Engineer: The target is the mitochondrial ATP synthase subunit delta of Schizosaccharomyces pombe: AQAVQKNEKLVLSMALPYQTIYEKVPVTQVDIPAEDGEMGILKDHVPMIQCLKPGVISVTDESSNKSKYFISGGFAVQQPSNELSITVPEAYKLEDFSSSVANQLLEKHKAEMNSSDEGVAAEAAVRVSVLESLVRALK

The starting nanobody, numbered sequentially along its chain, is: QLQLVESGGGLVQAGGSLRLSCTASGSTFRMGWFRQGPGKEREFVASIFVNSGRTYYVDSVKGRFTISRDNAKNTLYLQMNSLKSEDTAVYYCAAQEDPLSFGDFHWGKGTRVTVSS

Predicted structure:
Amino acid sequence: AQAVQKNEKLVLSMALPYQTIYEKVPVTQVDIPAEDGEMGILKDHVPMIQCLKPGVISVTDESSNKSKYFISGGFAVQQPSNELSITVPEAYKLEDFSSSVANQLLEKHKAEMNSSDEGVAAEAAVRVSVLESLVRALK
Amino acid sequence: QLQLVESGGGLVQAGGSLRLSCTASGSTFRMGWFRQGPGKEREFVASIFVNSGRTYYVDSVKGRFTISRDNAKNTLYLQMNSLKSEDTAVYYCAAQEDPLSFGDFHWGKGTRVTVSS
């Protein structure tokens, strides 16, 4: 087997089914909403596979600029080569959200948590958790 | 319930221009245009985010079509220039009211655009 090539920098690839957001771009750090908790990934992070919850991905580039994306979920794979691959069904930039609309949606879904329809209540609870993360990020 | 009312379709010669309009009855997160040509599946054309004004276009219309929005009137526009016969389709206004309902759009009835040679 060929030896694994190792990049000197953390290299990010991040994509939707129909759009590539990053294609092997050197970055300083990527913060992800992993199922077990929020985590930061830097160069030489141990290899891993993470299931992502809905929440915010933050990408810090080599100029220390941060780009934040609200995602619906997904997967992240860190390879021994320092290549981080993130695949998500959908991602939005935080600037696309109005803080007032995000709070209105939060209140709507909080009310739906009281539904007698257990499916509606469960879905609302997931949406509330996600919206709380979004509202926090928009401050 | 969110309602979308389209207008502006018609018959136009190749190289010509049309402007489509769509008025929404309520608040939206993202609005856009889709089209369905003869014997084809409905395809994405352009979208705009209400808050940021950020736009996205399918490659085949870049430079020819411009999506815009009058936030005060809650009205979406599609300015279509340099029209080609391949642009012939029924154009549908679409709106996403809830960003957490990924891909779940409200749809207008459509407006027909026919581009003749």

Analyst: Every structure and outcome here is computed, and none is measured.

Engineer: What does N51A do? The binder's Asn51 hydrogen-bonds to the backbone of target Glu95 and Phe97 and rests against Phe97 and Ser98.

Analyst: The predicted effect is neutral, so the starting design remains the incumbent. Alanine loses both hydrogen bonds but still touches Phe97 and Ser98. The bonds may be dispensable, or offset by a new one from binder Arg30 to target Tyr92.

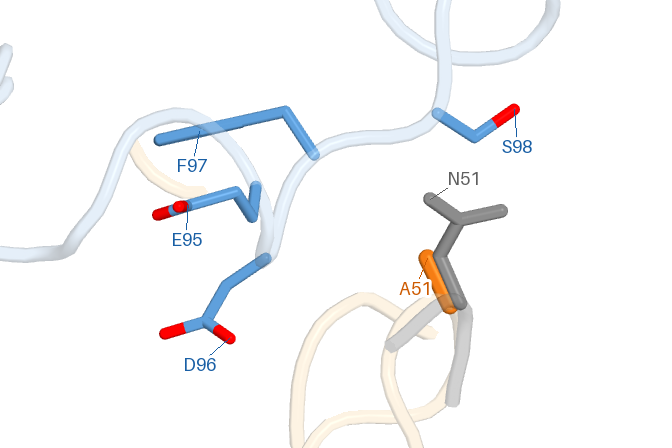
N51A near target Glu95, Phe97 and Ser98, with the old side chain gray, the new one orange and target residues blue. The close-ups each come from a single predicted structure, whose polar contacts are dashed; some don't hold up in repeat predictions, and the text doesn't count them.

Engineer: And D98L? Binder Asp98 touches target Leu105, hydrogen-bonds to His109 and forms a salt bridge with Arg127.

Analyst: The predicted effect is slightly positive, and this mutant becomes the incumbent. Leucine gives up both polar links and keeps the Leu105 contact. A nonpolar side chain may suit that helical surface, since it is easier to strip of water than a carboxylate.

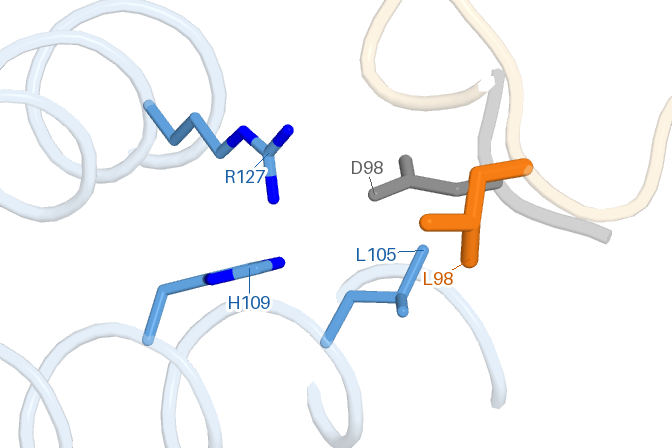
D98L beside target Leu105, His109 and Arg127.

Engineer: What about R30K/L98D? Binder Arg30 only grazes target Tyr92, and Leu98 lies against target Leu105.

Analyst: Negative in the prediction, so Leu98 stays. The binder shifts, Asp98 regains its polar partners, and Lys30 bonds to target Tyr18 and Glu90. Binder Gln96 loses its hydrogen bond to Tyr92, and Leu100 leaves target Phe70. Those losses may outweigh the gains, though neither swap can be blamed alone.

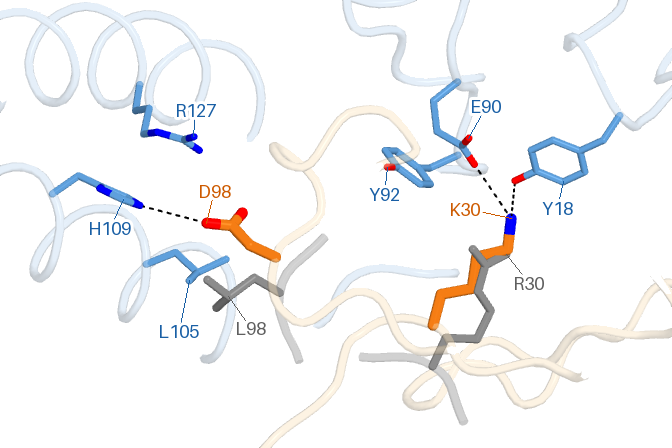
R30K/L98D with target Tyr18, Glu90, Tyr92, Leu105, His109 and Arg127.

Engineer: Binder Phe29 sits against target Tyr92, Asp96 and Phe97. How does F29R fare?

Analyst: Its predicted effect is strongly negative, and it is dropped. No reliable binding arrangement emerges, so there are no new contacts to describe. Arginine probably substitutes poorly for a ring nestled against two aromatic residues.

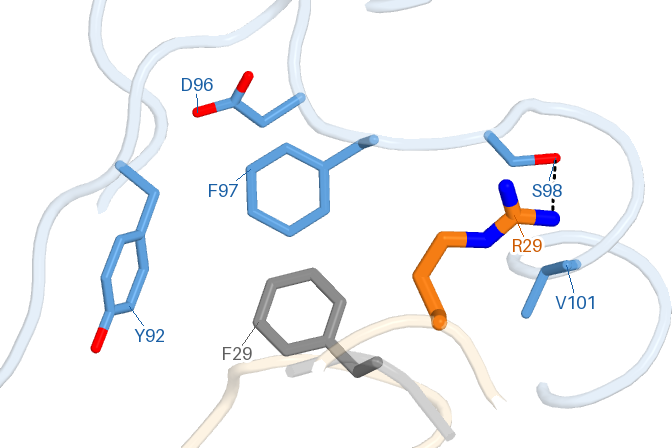
F29R near target Tyr92, Asp96 and Phe97.

Engineer: Take F49Y/S52N. Binder Phe49 contacts target Tyr92 and Asp96, while Ser52 touches target Glu95 and hydrogen-bonds to Asp96.

Analyst: A large negative effect is predicted, and the incumbent stands. The complex cannot be modelled with confidence. Both side chains grow, which might crowd Asp96, but this pair doesn't separate their effects.

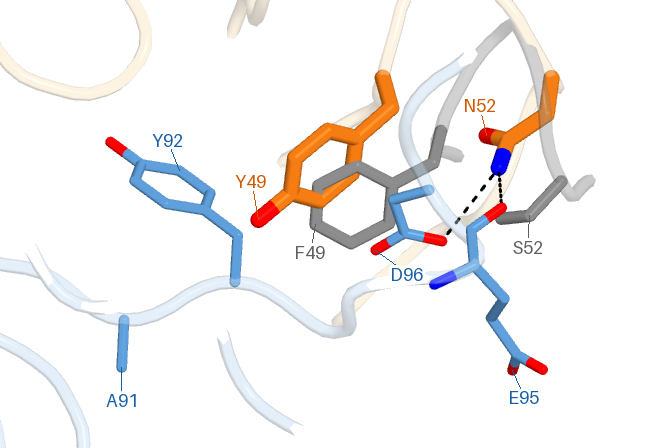
F49Y/S52N beside target Tyr92, Glu95 and Asp96.

Engineer: And R30K/P99F? Binder Arg30 brushes target Tyr92, and Pro99 leans on target Phe97 and Leu105.

Analyst: The predicted effect is strongly positive, and both swaps join D98L in the incumbent. Lys30 has no lasting target contact, whereas Phe99 reaches target Phe70, Glu90, Tyr92, Phe97 and Val130, taking over several contacts from binder Leu100. The ring plausibly fills a largely hydrophobic patch between strands and a helix, although P99F is not seen on its own.

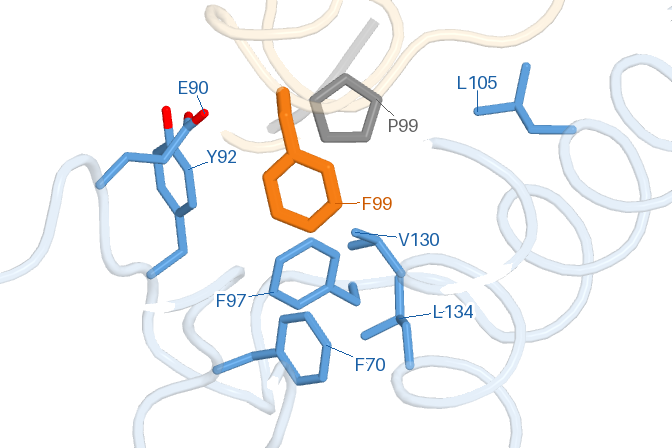
P99F among target Phe70, Glu90, Tyr92, Phe97 and Val130.

Engineer: What happens with F49N, replacing the binder ring that meets target Tyr92 and Asp96?

Analyst: The prediction is essentially unchanged, so Phe49 stays. Asn49 keeps the Tyr92 contact, and the binder shifts to engage target Tyr18 while its Asn51 loses the backbone bonds. The ring seems replaceable, perhaps because the new contacts compensate.

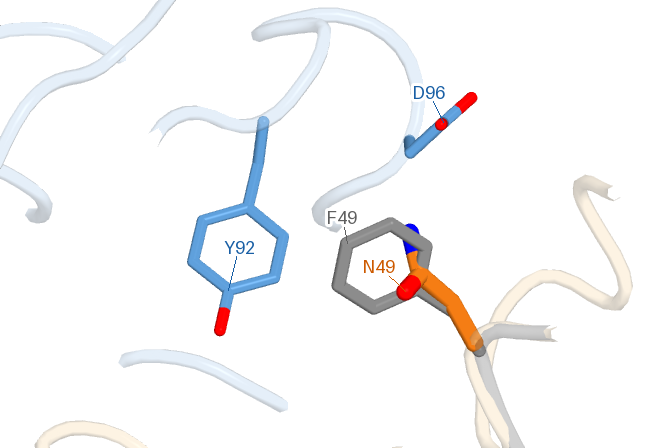
F49N near target Tyr92 and Asp96, with the old binder overlaid on the new pose.

Engineer: How about F49N/S101D? Phe49 has those same partners, and binder Ser101 hydrogen-bonds to target Glu90 through both backbone and side chain.

Analyst: The predicted effect is neutral, and neither swap is kept. Asn49 touches Asp96, and Asp101 finds no stable partner. In the shifted complex, binder Lys30 forms a salt bridge with Glu90, possibly making up for the serine's bonds.

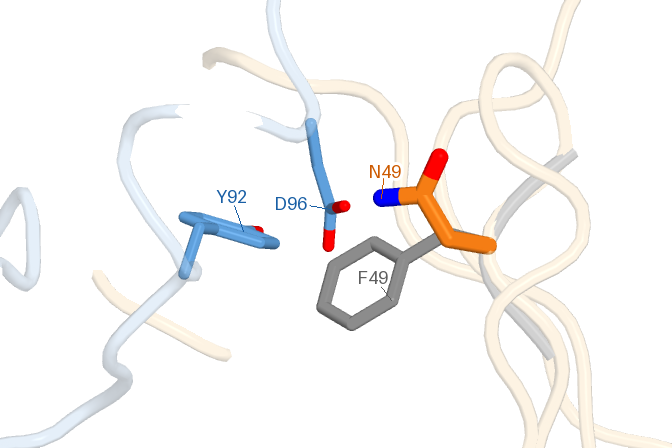
F49N beside target Tyr92 and Asp96, with the old binder superimposed on the double mutant's pose.

Engineer: Consider F29I/F49H. Both binder rings contact target Tyr92 and Asp96, and Phe29 also meets target Phe97.

Analyst: That pair has a negative predicted effect and is set aside. Ile29 holds only Tyr92, while His49 touches all three as the binder moves. Thinner packing at position 29 may be the cost, but histidine could contribute too.

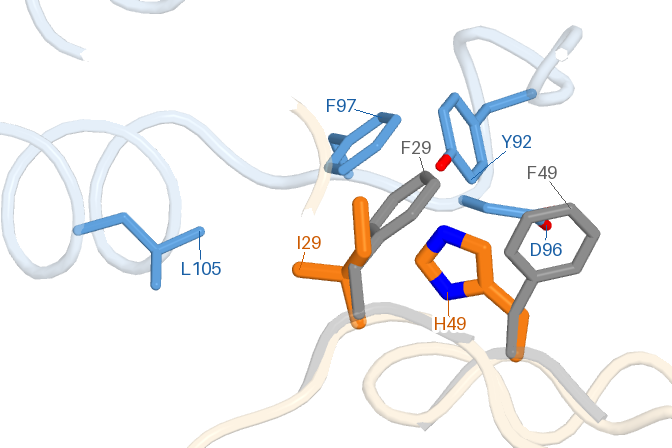
F29I/F49H near target Tyr92, Asp96 and Phe97, with the old binder overlaid on the new pose.

Engineer: And F49R/S101D? In the incumbent, Phe49 still lies against target Tyr92 and Asp96, and Ser101 bonds to target Glu90.

Analyst: Strongly negative, by prediction, so the incumbent holds. The binder shifts, with salt bridges from Arg49 to target Glu90 and Asp96, and from Asp101 to target Arg127. These contacts don't explain the result. Since F49N/S101D is neutral, arginine is implicated, perhaps because burying its long, charged side chain costs more than the bridges repay.

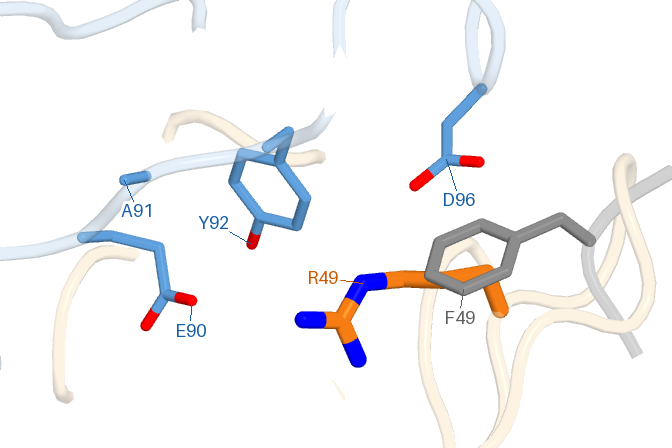
F49R among target Glu90, Tyr92 and Asp96.

Engineer: What of F29R/F102E? Binder Phe29 meets target Tyr92, Asp96 and Phe97. Binder Phe102 lies along target Arg127, Val130 and Leu131, with a backbone hydrogen bond to Arg127.

Analyst: The predicted effect is large and negative, and the mutant is discarded. It has no dependable placement on the target. Both swaps put charge where rings were packed, but F29R alone is already damaging in an earlier incumbent, so the part played by F102E is unknown.

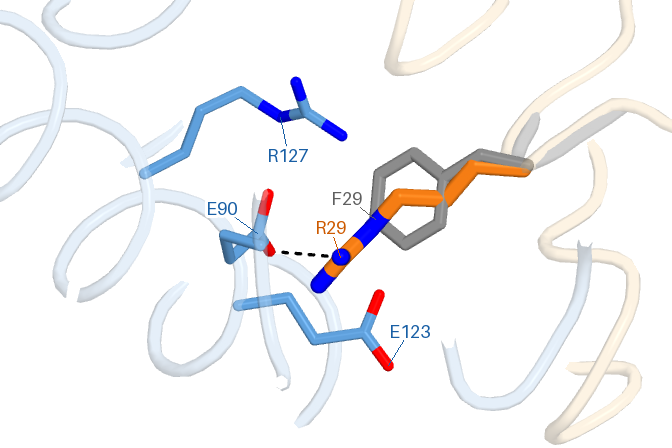
F29R with target Glu90, Glu123 and Arg127, the old binder overlaid on the new pose.

Engineer: What does S52N do alone? Binder Ser52 touches target Asp96 and hydrogen-bonds to it.

Analyst: It has a strongly negative predicted effect, so serine stays. Asn52 bonds to the backbone of Asp96, the binder shifts, and its Phe29 and Phe49 both lose touch with that residue. The small hydroxyl seems to fit where the longer amide does not, which could also account for F49Y/S52N.

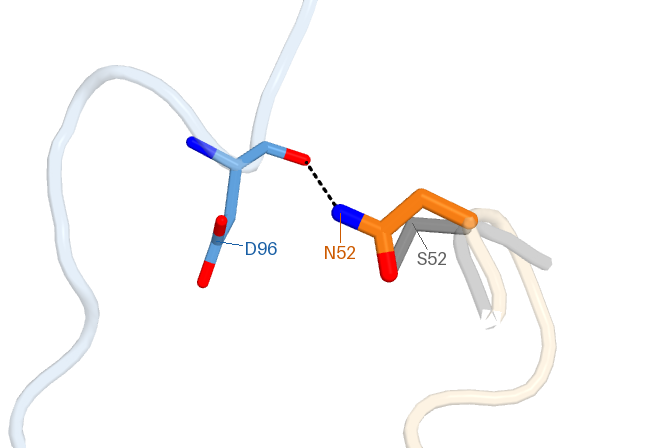
S52N beside target Asp96, with the old binder superimposed on the new pose.

Engineer: And N51G? Binder Asn51 still bonds to the backbone of target Glu95 and Phe97 and contacts Phe97 and Ser98.

Analyst: A slight positive effect is predicted, and the swap enters the incumbent. Gly51 only skims target Asp96, Phe97 and Ser98. Elsewhere, binder Glu97 gains a hydrogen bond to target His109, and Phe99 trades target Phe97 for Ile71. With alanine neutral, glycine's flexibility may let the loop settle a little better.

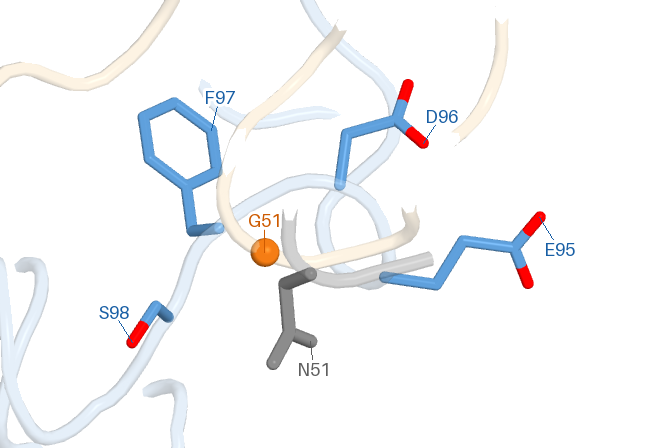
N51G near target Glu95, Asp96, Phe97 and Ser98.

Engineer: How does F49K/S52Y do? Binder Phe49 rests on target Tyr92 and Asp96, and Ser52 bonds to Asp96.

Analyst: The computed effect is strongly negative, and neither swap is kept. No trustworthy complex emerges. Tyrosine may be too bulky and lysine may share arginine's difficulty, but their contributions can't be separated.

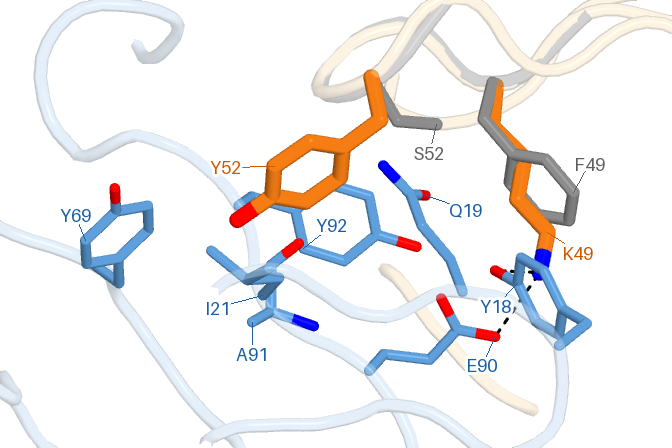
F49K/S52Y with target Tyr18, Glu90 and Tyr92, the old binder overlaid on the new pose.

Engineer: Which design is best overall?

Analyst: The one carrying R30K/N51G/D98L/P99F. The predicted effect relative to the start is strongly positive, with moderate confidence in the modelled interface. Its sequence is: QLQLVESGGGLVQAGGSLRLSCTASGSTFKMGWFRQGPGKEREFVASIFVGSGRTYYVDSVKGRFTISRDNAKNTLYLQMNSLKSEDTAVYYCAAQELFLSFGDFHWGKGTRVTVSS

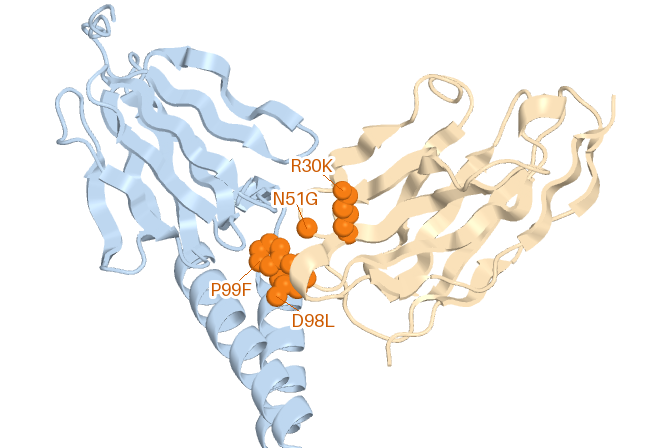
The whole final complex, target pale blue and binder pale orange, with side chains that differ from the start as orange spheres.

Engineer: What does this target want from a binder?

Analyst: The predictions favor an aromatic ring at binder position 29, against target Tyr92 and Phe97, and a small hydroxyl at 52, bonded to target Asp96. They also favor phenylalanine at 99, introduced together with Lys30, over target Phe70, Tyr92 and Val130. Leucine at 98 and glycine at 51 add a little, and position 49 accepts phenylalanine or asparagine. They disfavor arginine at 29, a long positive side chain at 49 and a larger residue at 52. Extra salt bridges alone are no sign of stronger predicted binding.